# Nanobody variants against the putative MIP18 family protein yitW

Target, putative MIP18 family protein yitW from Acidimicrobiia: MALTNDPIEAIYNALRQVYDPELGLDIVSMGLIYRLEAEGDRVKIDMTLTTPGCPVSETLPEMARLAAANALGPDGECRIDFQIVWDPPWCPDLIEPESLAALGL

Starting nanobody, numbered sequentially along the chain: EVQLVESGGGVVQPGRSLRLSCAASGFTFSDYGMHWVRQAPGKGLEWIGNIDDSGGTKYNPSLKSLVTISRDDSTNTLYLQMNSLRAEDTAIYYCARNYLNTRILVYWGKGTLVTVSS

The predicted pose of the binder on its target:
């Protein structure tokens, strides 16, 4: 029986616990995670932001990076390649429909 | 096991058109949105566009008039039609699939190289 927990699933679940303070939604529900790809013993994570250059938005990526690293265990920071990307630009259409419905939108 | 295999790349002259294919297996193709992404030499990834499970498409605004994404659910194949190719379109072209019901790209093909050169 193959293992059911892999680094992708662990990181995905951890990122679901990182919340954007403005909307109160987790960053996965907001559509901020563009890529989550295993590459050898590392995982590549591409994240975007709703507002470029906002000082508050600088802490959200660090929270996401740490959550992802912690999901992989004590040596997790050595195993992730985290970057902020801007292409395509984020837009509200990327928010999960279930989360939009919960917000009354 | 999810597998995505791109094909159709090669050397083409500027101004020509090219159609790339992505053969999918290991999942119910018709249930998932599919994406095309490219990477030019020495550059970051550039999202080209996607096609959802109902055939709806969205494109990177910078490429909108140059590309068309389509799918054939009977053959489990994703297509990228590129027109009026330019040297700057030289890149490795990847197809990718969403993770679960999210828009996170987790499953990627190995890519097919397109070189636009005279």
């Amino acid at each position: 029986m193959a293992l059911t927990n892999d680094p992708i699933e662990a990181i995905y679940n951890a990122l679901r616990q990182v919340y954007d303070p403005e909307l109160g939604l987790d960053i996965v529900s907001m559509g901020l995670i563009y890529r989550l790809e295993a590459e050898g013993d590392r995982v590549k994570i591409d994240m975007t932001l709703t507002t470029p250059g906002c000082p508050v938005s600088e802490t959200l990526p660090e929270m996401a990076r740490l959550a992802a690293a912690n999901a992989l265990g004590p040596d997790g920071e050595c195993r992730i390649d985290f970057q902020i990307v801007w292409d395509p630009p984020w837009c509200p259409d990327l928010i999960e429909p279930e989360s939009l419905a919960a917000l009354g939108l | 096991e999810v597998q995505l295999v791109e094909s159709g790349g090669g050397v083409v002259q500027p101004g020509r058109s090219l159609r790339l294919s992505c053969a999918a297996s290991g999942f119910t193709f018709s249930d998932y949105g599919m994406h095309w992404v490219r990477q030019a030499p020495g550059k970051g990834l550039e999202w080209i566009g996607n096609i959802d499970d109902s055939g709806g498409t969205k494109y990177n605004p910078s490429l909108k008039s140059l590309v068309t994404i389509s799918r054939d659910d009977s053959t489990n194949t994703l297509y990228l039609q590129m027109n009026s190719l330019r040297a700057e379109d030289t890149a490795i072209y990847y197809c990718a699939r969403n993770y679960l019901n999210t828009r996170i790209l987790v499953y990627w093909g190995k890519g097919t190289l397109v070189t636009v050169s005279s």

All structures and binding effects described here were predicted by computation; none was measured in a laboratory.

## The CDR3 backbone and the patch around target Tyr12

In trial 1, the CDR3 mutation L105M was predicted to boost binding. Binder Leu105 had formed backbone-to-backbone hydrogen bonds with Tyr34 and Leu36 on a target strand, and methionine kept them. Elsewhere, binder Trp47 gained a backbone hydrogen bond to target Asp87, while binder Ile104 lost its contact with target Val28. The more flexible side chain may have let the nanobody settle differently. This variant became the baseline.

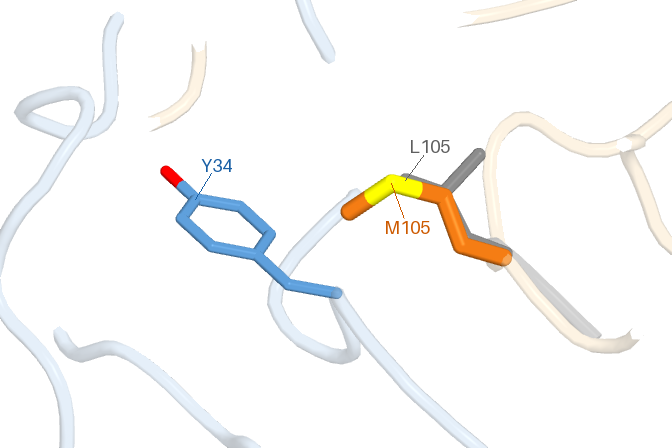
L105M beside target Tyr34, with the old side chain in gray, the new one in orange and the target in blue. Only one of the repeated predictions is pictured each time, with dashes for its possible hydrogen bonds; the text goes by what most predictions agree on, which may be fewer bonds.

Trial 2, I104V, was predicted to diminish binding sharply. Binder Ile104 had nestled among target Tyr12, Ile33, Arg35 and Leu36, where a helix meets the strand. With valine, the nanobody could not be placed reliably on the target. Valine is also hydrophobic and β-branched but has one carbon fewer, which suggests that this site needs isoleucine's full reach.

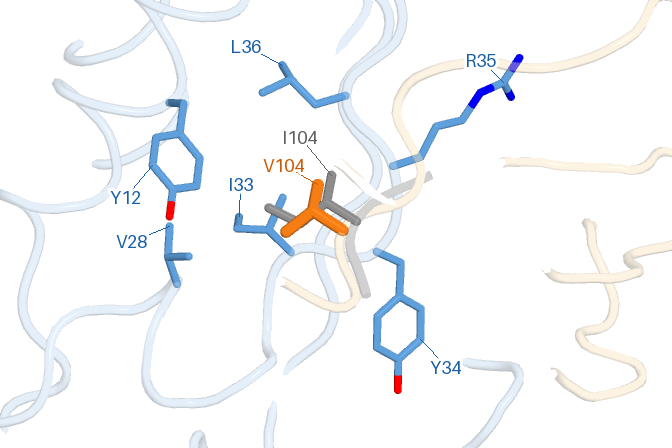
I104V among target Tyr12, Val28, Ile33, Tyr34, Arg35 and Leu36.

Trial 3 combined I104T, M105Y and Y107S, and predicted binding diminished greatly. No dependable complex emerged. Threonine put a smaller, polar group at the Ile104 site, a plausible cause given the result with valine. The effects of a ring at the strand-pairing position 105, and of replacing binder Tyr107, which had no consistent target contact, could not be separated from it.

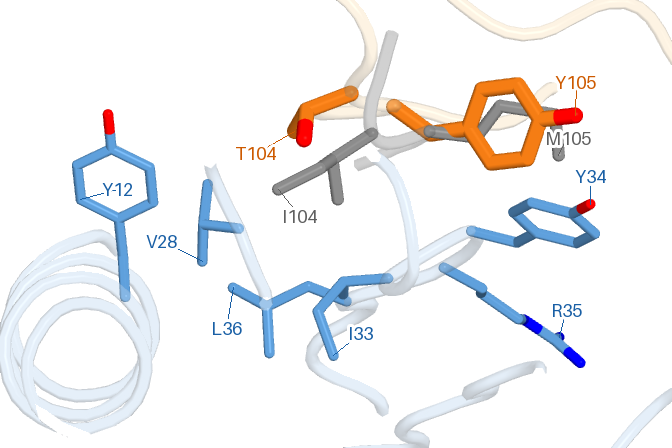
I104T and M105Y, overlaid on the baseline pose, near target Tyr12, Ile33, Tyr34, Arg35 and Leu36.

Trial 4 introduced L100F, R103Y and I104L, which together were predicted to diminish binding severely. In the baseline, binder Leu100 and Ile104 both lay against target Tyr12, and binder Arg103 against target Leu94. The variant had no well-defined binding position. The added rings or leucine's different branching may have spoiled the fit, but no single mutation could be blamed.

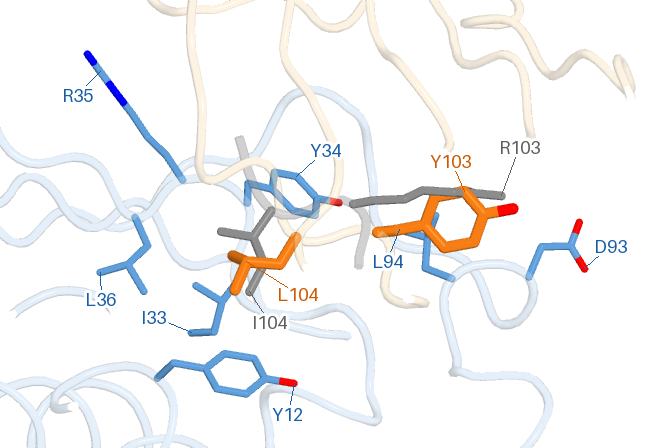
I104L and R103Y with target Tyr12, Ile33, Arg35, Leu36, Asp93 and Leu94.

In trial 5, T102N strongly diminished predicted binding. Binder Thr102 had rested on target Tyr12, and asparagine left the docking uncertain. Threonine offers a methyl group on a compact, branched side chain, which probably suits the aromatic ring better than a polar amide does.

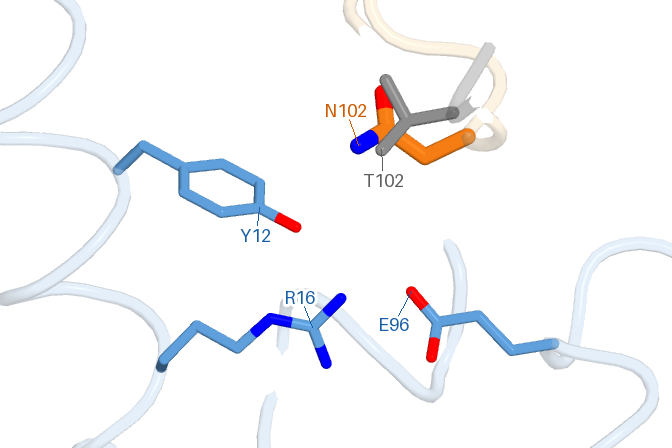
T102N near target Tyr12, Arg16 and Glu96.

Trial 6 made L100V, T102E and V106I, and was predicted to diminish binding by a wide margin. Binder Leu100 and Thr102 had shared target Tyr12, while binder Val106 had contacted target Ile8 and Leu36. No trustworthy arrangement was found for the variant. A shorter side chain at 100, a charge at 102 or extra bulk at 106 could each have disturbed this largely nonpolar surface.

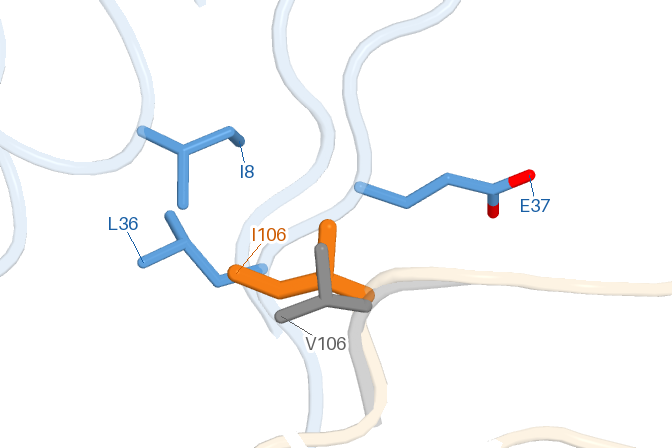
V106I, overlaid on the baseline pose, with target Ile8, Leu36 and Glu37.

## CDR2 and the contact with target Ile8

Trial 7, K58R in CDR2, was predicted to boost binding. Binder Lys58 had only grazed target Asp93, whereas arginine brushed both Asp93 and Leu94. It kept a positive charge near the aspartate, and its broad guanidinium group may have added useful surface, although such light contacts explain little. The baseline now carried L105M and K58R.

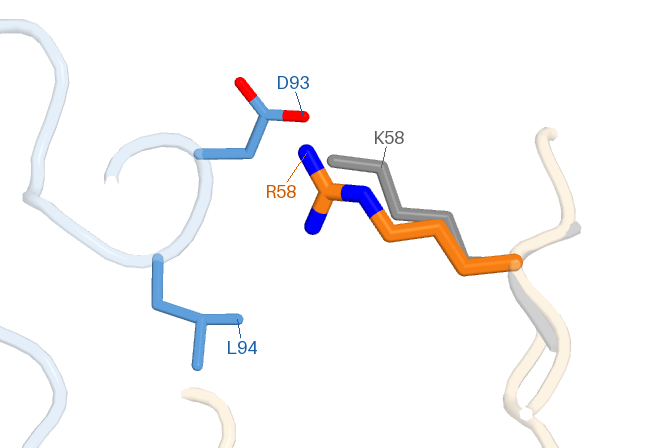
K58R beside target Asp93 and Leu94.

Trial 8 made V106Y in CDR3, which diminished predicted binding. Valine had sat against both Ile8 on the target helix and Leu36 on the strand, but tyrosine retained only Ile8. The ring was probably too large to occupy the same space.

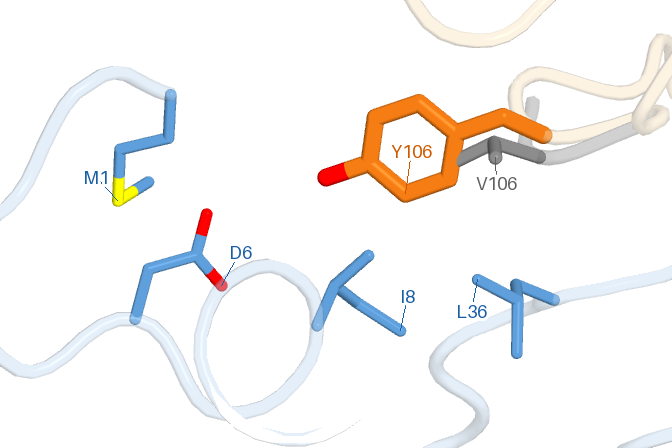
V106Y with target Met1, Asp6, Ile8 and Leu36.

In trial 9, S54G left predicted binding essentially unchanged. Neither serine nor glycine at this CDR2 position made lasting contact with the target, so removing the side chain apparently cost nothing. The baseline kept Ser54.

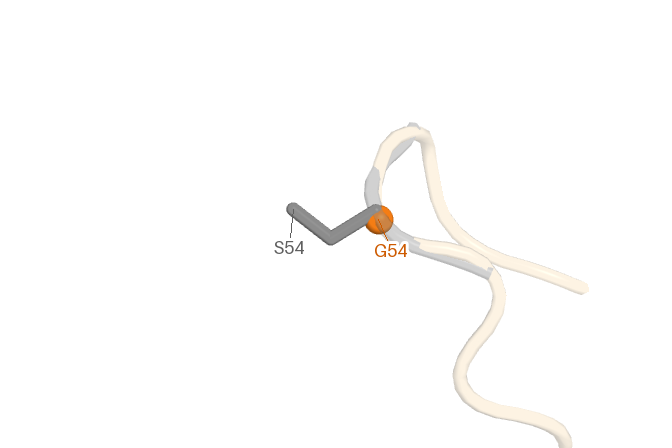
S54G, with no target residue close enough to be drawn.

Trial 10, R58L, was predicted to diminish binding. Leucine preserved arginine's faint contact with target Leu94 but lost the one with Asp93. A shorter, uncharged side chain seems less suited to a surface that includes an acidic residue.

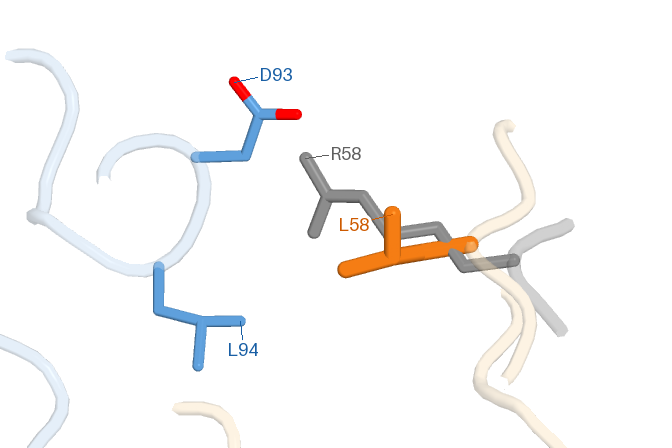
R58L beside target Asp93 and Leu94.

## CDR3 between the target's helix and strand

Trial 11 brought together Y99R, R103L and I104L, and computed binding diminished steeply. Binder Tyr99 had covered target Ile8 and Tyr12, and binder Arg103 by now only skimmed target Tyr34, Asp93 and Leu94. The variant could not be docked with confidence. Placing a charge on the helix's nonpolar face may have hurt. So may I104L, which also appeared in trial 4 but was never tested alone.

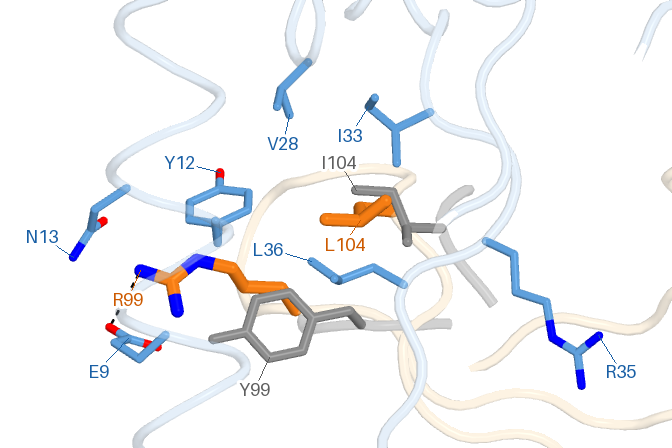
I104L and Y99R with target Glu9, Tyr12, Asn13, Ile33, Arg35 and Leu36.

In trial 12, T102Y was predicted to diminish binding drastically. Where threonine had fitted against target Tyr12, tyrosine gave no reliable complex. Aromatic rings can stack, but only with enough room and the right orientation. Together with T102N, this suggests that the position prefers threonine's small, branched shape.

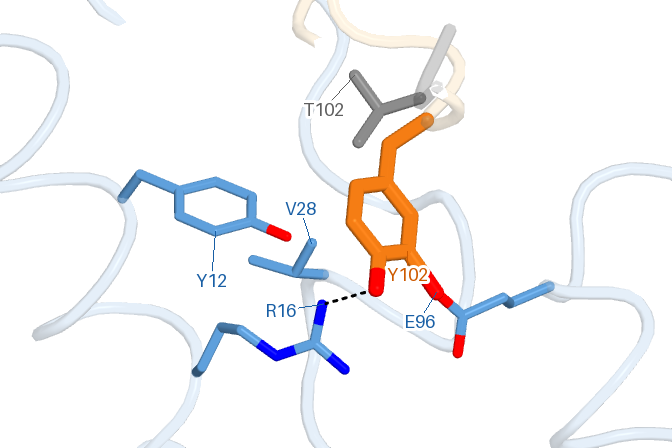
T102Y near target Tyr12, Arg16, Val28 and Glu96.

Trial 13, V106F, greatly diminished predicted binding. Valine's contacts with target Ile8 and Leu36 gave way to an uncertain placement of the whole nanobody. Crowding by a ring would fit both this result and V106Y, though the contacts do not explain why phenylalanine fared worse than tyrosine.

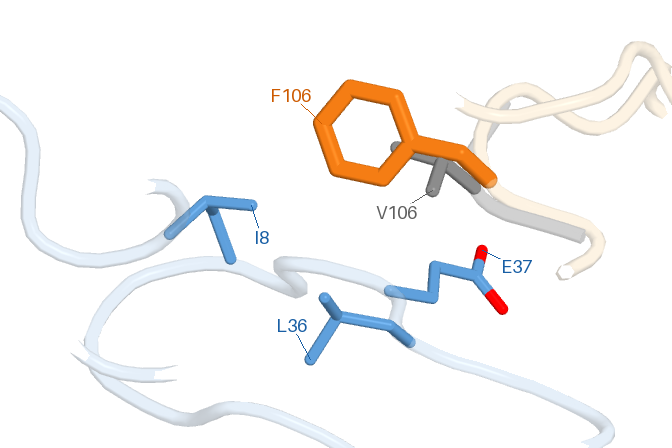
V106F with target Ile8, Leu36 and Glu37.

Trial 14 tested I104Y, and binding was predicted to diminish heavily. Isoleucine had filled the space bounded by target Tyr12, Ile33, Arg35 and Leu36, and no convincing binding mode remained with tyrosine. Since the smaller valine and the larger tyrosine both did badly, the site appears to demand a close match in size and shape.

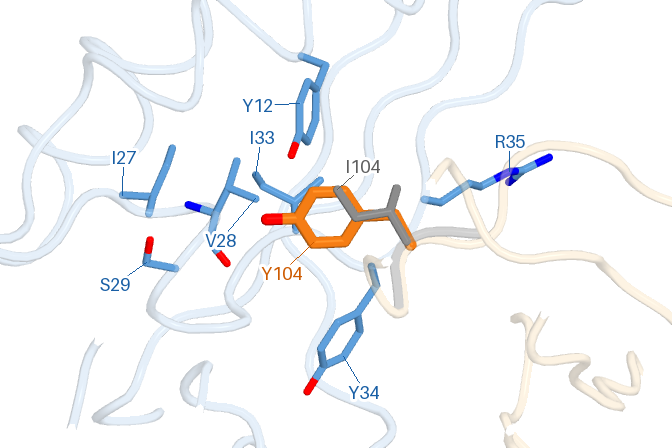
I104Y, overlaid on the baseline pose, among target Tyr12, Val28, Ile33, Tyr34 and Arg35.

## CDR2 and CDR3 around target Leu94

Trial 15 combined D52Y, R103H and V106A, and was predicted to boost binding. Binder position 52 had no persistent target contact before or after. His103 settled against target Leu94, replacing arginine's glancing contacts with Tyr34, Asp93 and Leu94. Ala106 gave up valine's packing and only brushed target Leu36 and Glu37. Firmer contact with Leu94, less crowding at 106 or one less negative charge facing an acidic target might have helped, but the trial isolated none of these. All three mutations entered the baseline.

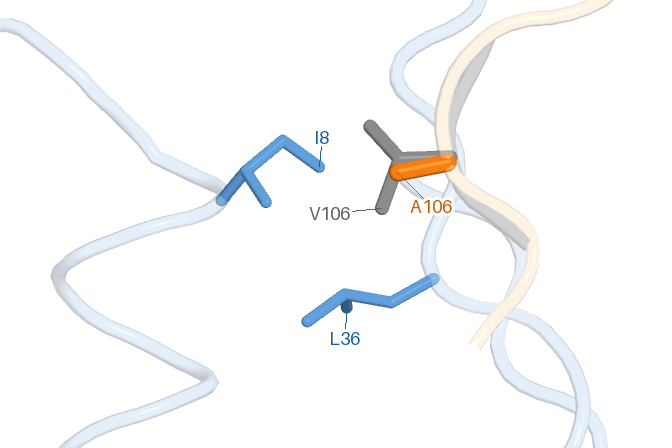
V106A with target Ile8 and Leu36.

In trial 16, R58H was predicted to diminish binding sharply. In the new baseline, binder Arg58 lay firmly against target Leu94. Histidine lost that contact and only just reached target Asp93. Being shorter and mostly uncharged at neutral pH, it probably supplied neither arginine's reach nor its charge.

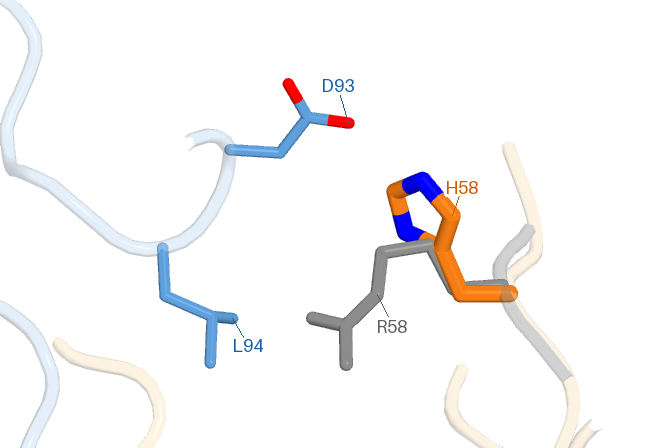
R58H beside target Asp93 and Leu94.

## The whole interface

The best design came from trial 15 and carried D52Y, K58R, R103H, L105M and V106A. Together these mutations were predicted to boost binding greatly over the start, with moderate confidence in the modelled interface.

Final nanobody: EVQLVESGGGVVQPGRSLRLSCAASGFTFSDYGMHWVRQAPGKGLEWIGNIYDSGGTRYNPSLKSLVTISRDDSTNTLYLQMNSLRAEDTAIYYCARNYLNTHIMAYWGKGTLVTVSS

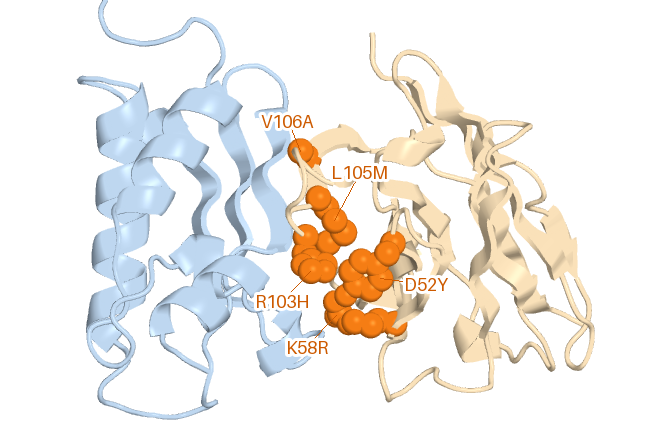
The final complex, with the target in pale blue, the binder in pale orange and the side chains that differ from the start as orange spheres.

The predictions favored a binder whose CDR3 pairs with the target's strand and covers the neighboring helix. Binder position 105 supplied backbone hydrogen bonds to target Tyr34 and Leu36, with methionine preferred to leucine. Position 104 favored isoleucine against target Tyr12, Ile33, Arg35 and Leu36. The binder's aromatic Tyr99, aliphatic Leu100 and compact Thr102 completed the cover of Tyr12, although of these three only Thr102 was varied alone.

At target Leu94, the predictions favored a long, positively charged arginine at binder position 58. His103 shared that contact, but it was supported only as a set with Tyr52 and the small Ala106. The framework also contributed through residues that were never mutated: binder Trp47 and Asn60 hydrogen-bonded to target Asp87, Trp47 lay on target Pro88, and binder Trp108 rested against target Arg35 and Glu37.

On this computed evidence, the changes to avoid in the binder are shrinking or enlarging Ile104, an amide or a ring at 102, an aromatic side chain at 106, and a shorter, uncharged residue at 58.